The target is an XRE family transcriptional regulator from Burkholderiaceae.

Target sequence: MSAEQKLAEQLGKTLARARLAAGYAQELVAEHIGVNAETISRFERGAVLPTLPRLVELAELYQVPVSTLLRRSSPRAIDLAEELADKLSHLNDADRLWVSQWLTELCERLRQSAAGGRTAKKPHR

Starting minibinder sequence: SKVAMLEGEVHQLEIDILTLIIQYATKSAIIKRQIREAKESGDKKEAERLKRQLAALRKKYARLIEAKEEEESEVEEELIAAMDPVVRANR

Predicted complex (target, then binder):
């Protein structure tokens, strides 16, 4: 699969989520930017990569920065997890255990830091 | 503020997704090594059992991650709506 095709698939999912979050039907988006509804559908399925000007128009319409759209078009989380799993699986036992424990502790520290900034437990009114 | 609360919720959900990534990666790495060991010892039955266990683990974590991503999308929709009254008027 080409890099362009991979990007188109990932960006399409991000665009669909942004459209739904903004509350637009595909037809309304198409009217706004001057394309037919099939074009919006193709962008969202990853059948074609929008040009940069089209991406800017969609970002403006959905009120989401272009940088956010591109960031969320990164590899899916489960694909990243598989890549990490493969790397960990080739470490010797001592190194794998050490890295795994460190990663787990990192997540706990990040969660504790975030929880300190908001109430994650039973909120009172 | 409502915007600040929603931004905090998105941040927490991103940490939850990272945690799931790490949990899957650490658990699956152990199984992947065990599969290699079973193959090296010629125990094809054990290797196949472990491959099924790995597939089930992958399916479980893919669903957990997807659920968190759906929650994040819903909170992001609320965040956008809270930031832009014009968007709300178009719904």
């Amino acid at each position: 699969m080409s890099a362009e095709q991979k990007l188109a698939e990932q960006l399409g999912k991000t665009l669909a989520r942004a459209r739904l979050a903004a509350g637009y039907a595909q037809e309304l988006v198409a009217e706004h930017i001057g394309v037919n509804a099939e074009t919006i559908s193709r962008f969202e399925r990853g059948a074609v990569l929008p040009t940069l000007p089209r991406l800017v128009e969609l970002a403006e319409l959905y009120q989401v920065p272009v940088s956010t759209l591109l960031r969320r078009s990164s590899p899916r989380a489960i694909d990243l997890a598989e890549e990490l799993a493969d790397k960990l699986s080739h470490l010797n036992d001592a190194d794998r255990l050490w890295v795994s424990q460190w990663l787990t502790e990192l997540c706990e520290r990040l969660r504790q830091s975030a929880a300190g900034g908001r109430t994650a437990k039973k909120p009172h009114r | 503020s409502k915007v600040a609360m929603l931004e905090g919720e998105v941040h927490q959900l991103e940490i939850d997704i990272l945690t799931l990534i790490i949990q899957y990666a650490t658990k699956s790495a152990i199984i992947k090594r065990q599969i290699r060991e079973a193959k090296e010892s010629g125990d094809k039955k054990e290797a196949e059992r472990l491959k099924r266990q790995l597939a089930a683990l992958r399916k479980k974590y893919a669903r957990l991650i997807e659920a968190k991503e759906e929650e994040e999308s819903e909170v992001e929709e609320e965040l956008i709506a809270a930031m832009d009254p014009v968007v709300r008027a178009n719904r």

All structures and binding changes described here are computational predictions, not experimental observations.

## Variant 1

Is the binder mutation pair Glu9Asp+Ile65Gly predicted to favour binding or disfavour it?

Result: Disfavours it, so the starting design remains the baseline, the best design so far. Binder Glu9 has no stable target contact, while Ile65, in helix 2, packs against target Ala77 and Ile78. The variant cannot be placed reliably on the target. Glycine removes a hydrophobic side chain and may loosen the helix, making it the likelier cause, though neither mutation is tested alone.

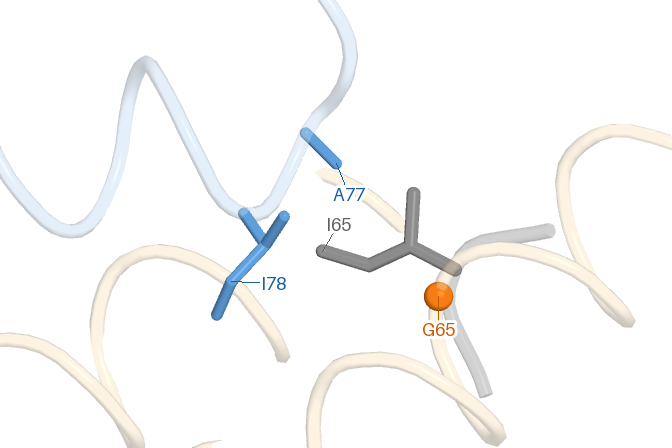
Ile65Gly beside target Ala77 and Ile78, with the old side chain in gray, the new in orange and target residues in blue. Here and below, any dashes link polar atoms that lie close in one sampled model; some don't hold up in repeat predictions, and the text doesn't count them.

## Variant 2

Which tag fits the prediction for Ala29Leu+Asp84Phe: better, worse or tie?

Result: Worse. In helix 1, binder Leu29 keeps alanine's contacts with target Leu88 and Ser89 and also reaches Arg96. However, the binder shifts, and its Lys32 loses touch with target Asp86 and Ser89. Loop position 84 has no lasting contact either way. Leucine may be too bulky, but the two mutations' effects cannot be separated.

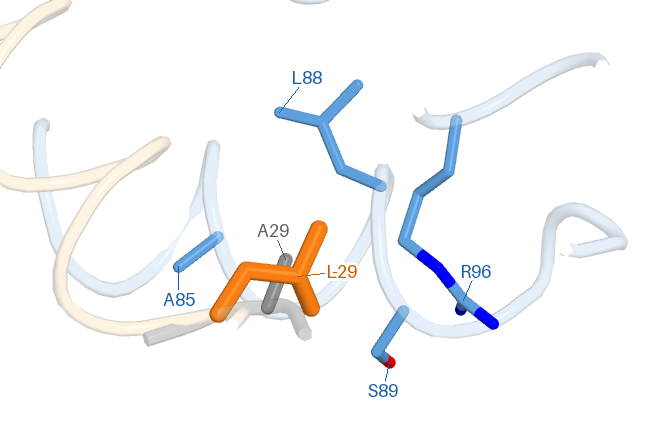
Ala29Leu with target Ala85, Leu88, Ser89 and Arg96.

## Variant 3

Does Ile30Val make this a weaker binder in the model?

Result: Not weaker, just about equivalent, so the baseline stands. Both side chains only graze target Arg96 from helix 1, which suggests that the extra carbon of isoleucine contributes little.

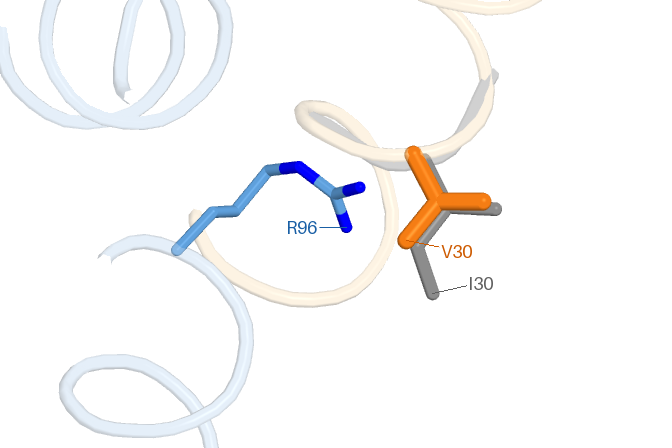
Ile30Val near target Arg96, with the old binder overlaid on the new pose.

## Variant 4

Does Ile21Leu favour or disfavour predicted binding?

Result: Neither, it seems. Either isomer at this helix 1 position rests against target Ala77 and Ala81, so both appear to suit that small hydrophobic patch. Elsewhere the binder gains some packing, while its Thr19 loses a hydrogen bond to target Arg111. Isoleucine stays.

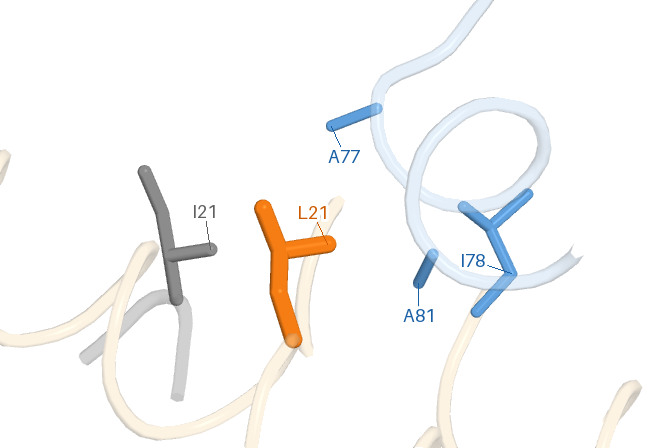
Ile21Leu with target Ala77, Ile78 and Ala81.

## Variant 5

Is Ala62Phe computed to be better, worse or a tie?

Result: Tie. From helix 2, phenylalanine meets target Ile78 as alanine does. Among other changes, binder Glu77 gains a salt bridge to target Lys13, while binder Ile65 loses contact with target Ile78. The ring may simply redistribute the packing, and it is not kept.

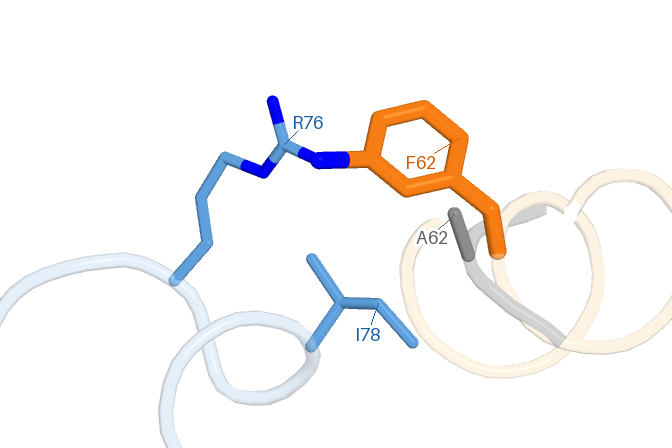
Ala62Phe near target Arg76 and Ile78, with the old binder overlaid on the new pose.

## Variant 6

Is Glu69Asp+Ser73Ala expected to weaken binding?

Result: No, it is roughly equivalent, and the baseline is unchanged. The pose moves, and binder position 69 trades a glancing contact with target Ala77 for one with Arg72. Position 73 engages the target in neither form, so both helix 2 sites look peripheral.

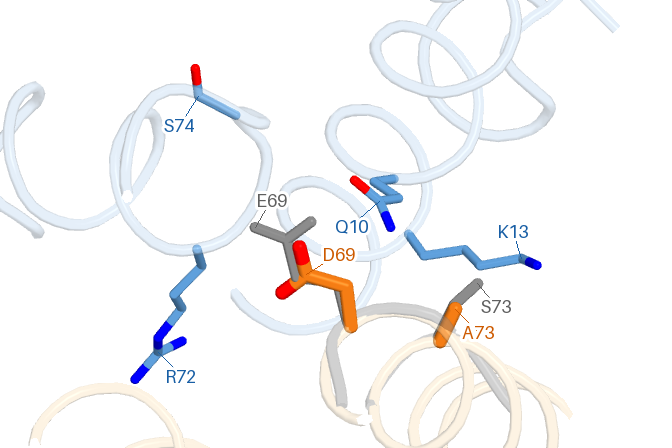
Glu69Asp+Ser73Ala with target Gln10, Lys13, Arg72 and Ser74, the old binder overlaid on the new pose.

## Variant 7

In the model, does Ala25Val favour binding or disfavour it?

Result: Neither, it seems. Binder Ala25, in helix 1, sits against target Leu84 and Ala85, and valine adds Ala81. Gains elsewhere come with losses, including the packing of binder Ile65 against target Ile78. Valine apparently fits without a net benefit, so alanine stays.

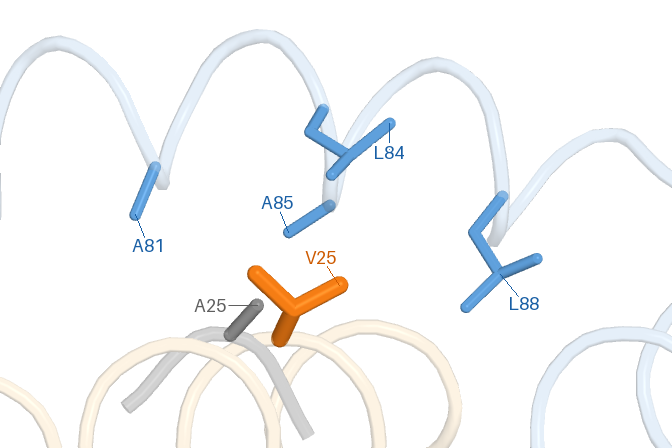
Ala25Val with target Ala81, Leu84, Ala85 and Leu88.

## Variant 8

Which predicted tag belongs on Glu76Gln: better, worse or tie?

Result: Tie, so it is not carried forward. Binder Glu76, in helix 2, has no consistent partner, and glutamine only brushes target Arg71 and Arg72. The charge here seems to matter little.

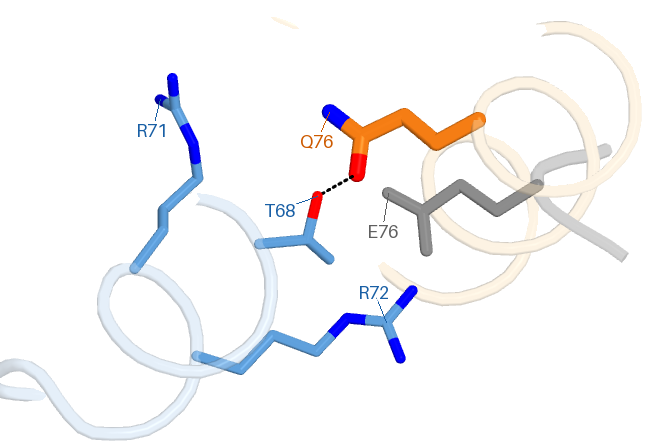
Glu76Gln with target Thr68, Arg71 and Arg72.

## Variant 9

Does Ile22Arg+Ala25Asp give a weaker predicted binder?

Result: Yes, a far weaker one. In the baseline, binder Ile22 packs against target Leu103 and Cys107, and binder Ala25 against target Leu84 and Ala85. No dependable pose emerges for the variant. Burying charges against this hydrophobic surface probably costs too much, since they must shed their water, though the share of each mutation is unknown.

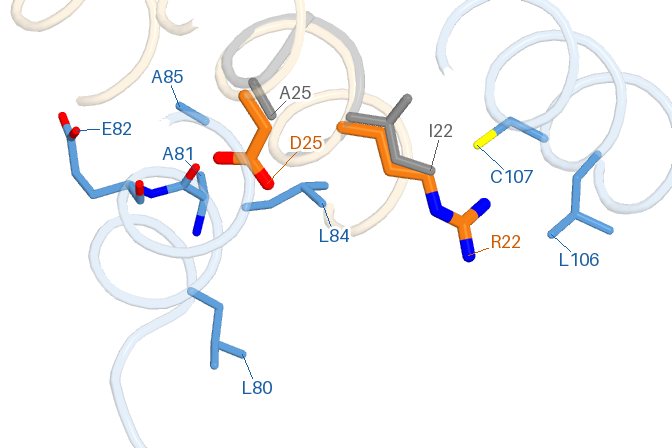
Ile22Arg+Ala25Asp overlaid on the earlier pose, near target Leu84, Ala85, Leu106 and Cys107.

## Variant 10

Is Asp84Ala predicted to favour binding or disfavour it?

Result: Neither, it seems, and aspartate stays. This binder loop position makes no persistent contact with either side chain. Its tolerance of alanine hints that Leu29 is the problem in variant 2, without clearing phenylalanine.

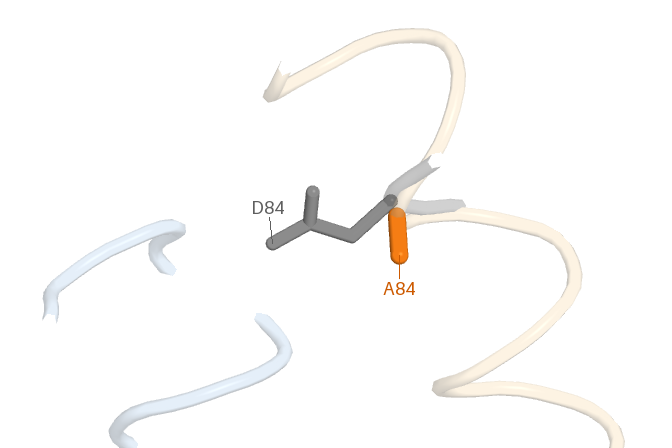
Asp84Ala, with the old binder overlaid on the new pose and no target residue close enough to draw.

## Variant 11

How does the model tag Arg33Val: better, worse or tie?

Result: Better, and it becomes the baseline. Binder Arg33, in helix 1, forms a salt bridge with target Asp93 but also lies near the positive target Arg96. Valine gives up both interactions and packs against target Ser89. Relief from repulsion, together with the new packing, plausibly outweighs the lost salt bridge.

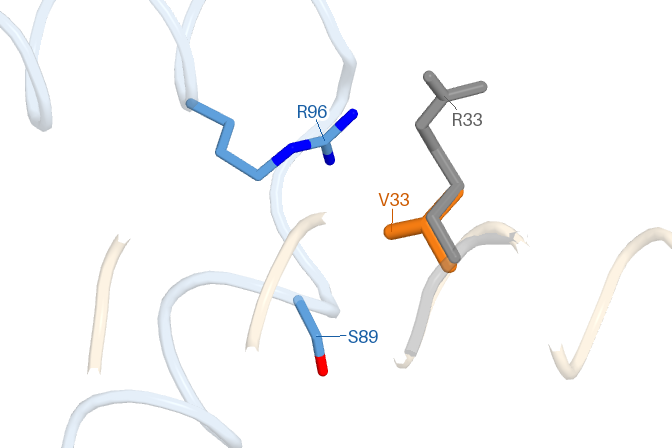
Arg33Val near target Ser89 and Arg96, with the old binder overlaid on the new pose.

## Variant 12

Is adding Val10Gln+Gln12Leu expected to make the binder weaker?

Result: Not weaker; predicted to be stronger, in fact, and both helix 1 mutations join the baseline. Binder Val10 has no regular partner, whereas Gln10 hydrogen-bonds to target Arg17. Binder Gln12 only skims target Ala114 and Ala115, whereas the nonpolar Leu12 packs against Ala114. Either new interaction, or both, could explain the gain.

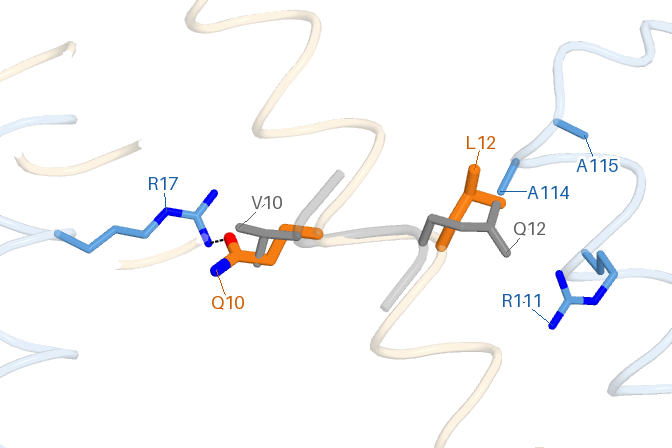
Val10Gln+Gln12Leu with target Arg17, Arg111, Ala114 and Ala115.

## Variant 13

Does Ile15Tyr favour or disfavour modelled binding?

Result: Disfavours it. Binder Ile15, in helix 1, lies against target Leu110 and Arg111. Tyrosine keeps these partners and adds Ala114, so the contacts alone do not explain the decline. A large ring with a polar tip may fit less well than a compact aliphatic group.

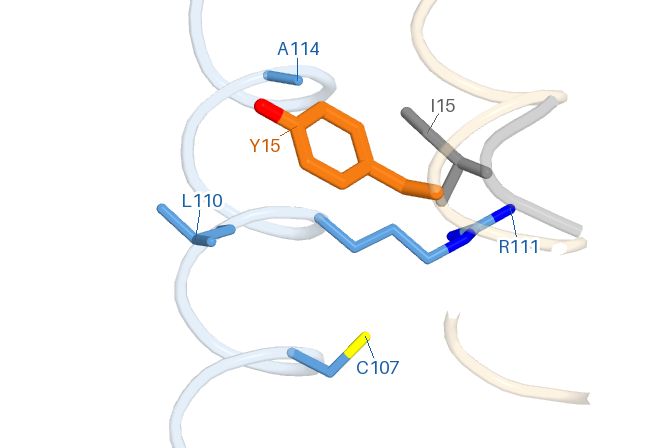
Ile15Tyr with target Cys107, Leu110, Arg111 and Ala114.

## Variant 14

Better, worse or tie: what is the prediction for Ala25Leu?

Result: Worse. Leucine extends beyond target Leu84 and Ala85 to Leu88. Elsewhere, despite a new salt bridge to target Lys13, binder Ile65 leaves target Ile78 and binder Arg58 approaches the like-charged target Arg76. Those two drawbacks also accompany the tolerated valine, so leucine's greater bulk is the likelier explanation.

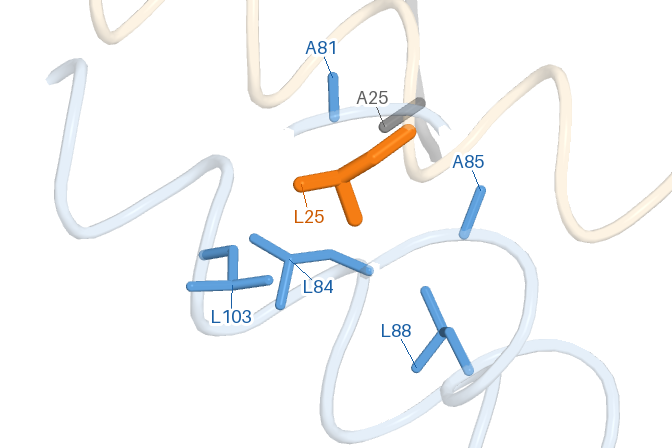
Ala25Leu with target Ala81, Leu84, Ala85, Leu88 and Leu103.

## Variant 15

Does Val33Arg make for a weaker binder in the prediction?

Result: Yes, a weaker binder, so valine stays. The reversal replaces packing against target Ser89 with the Asp93 salt bridge and the close approach to Arg96. As in variant 11, the salt bridge seems not to repay the cost of a neighbouring like charge.

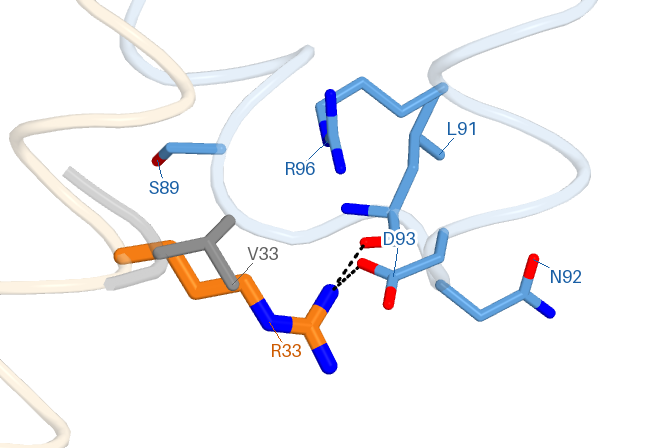
Val33Arg with target Ser89, Asp93 and Arg96.

## Variant 16

Is Ile22Val computed to favour binding or disfavour it?

Result: Favours it, and the mutation enters the baseline. Both side chains pack from helix 1 against target Leu103 and Cys107, so the contacts give no clear reason. Valine, still hydrophobic but one carbon smaller, may fit more comfortably against the target helix.

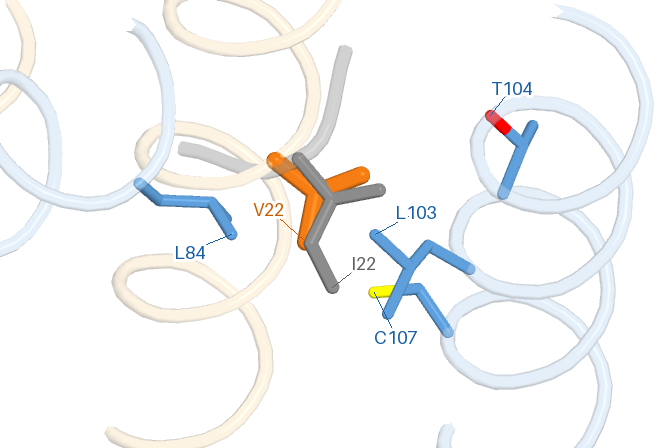
Ile22Val with target Leu84, Leu103, Thr104 and Cys107.

## Variant 17

Which tag does Ser73Val earn in the model: better, worse or tie?

Result: Tie, so serine stays. Binder Ser73 has no settled contact, and valine only grazes target Arg72. The pose shifts and binder Thr19 gains packing against target Cys107, with no evident benefit.

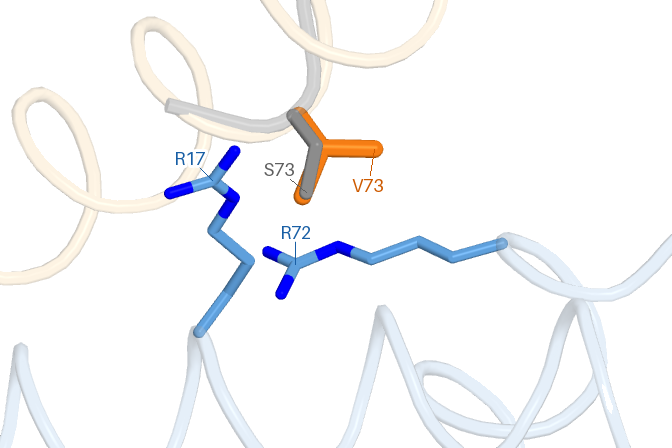
Ser73Val near target Arg17 and Arg72, with the old binder overlaid on the new pose.

## The final design and the target's preferences

The best design is variant 16, which carries Val10Gln+Gln12Leu+Ile22Val+Arg33Val. It is predicted to bind far better than the start, and its interface is modelled with confidence.

Final sequence: SKVAMLEGEQHLLEIDILTLIVQYATKSAIIKVQIREAKESGDKKEAERLKRQLAALRKKYARLIEAKEEEESEVEEELIAAMDPVVRANR

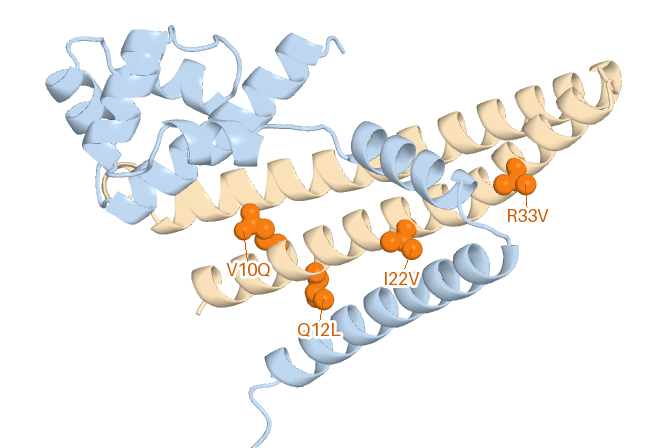
The final complex, with the target in pale blue, the binder in pale orange and side chains that differ from the start as orange spheres.

The predictions favour an interface carried by binder helix 1, with modestly sized hydrophobic side chains against the target's helices. Position 15 prefers isoleucine to tyrosine beside target Leu110, position 21 accepts isoleucine or leucine, and position 22 does best with valine against target Leu103 and Cys107. Position 25 suits alanine or valine against target Leu84 and Ala85, and position 29 is probably best left as alanine. Valine is preferred at 33, and Gln10 and Leu12 are favoured as a pair.

Polar contacts flank this core, although no variant mutates them: binder Asp16 pairs with target Arg111, binder Tyr24 and Arg58 with target Glu82, binder Lys32 with target Glu82 and Asp86, and binder Arg36 with target Ser89. From helix 2, binder Ala62 and Ile65 cover target Ile78.

The predictions argue against arginine at 33, near target Arg96, and against bulky residues at 15 and 25. Paired mutations also caution against charges at 22 and 25 and glycine at 65. The substitutions tried at peripheral positions 30, 69, 73 and 76 make little predicted difference.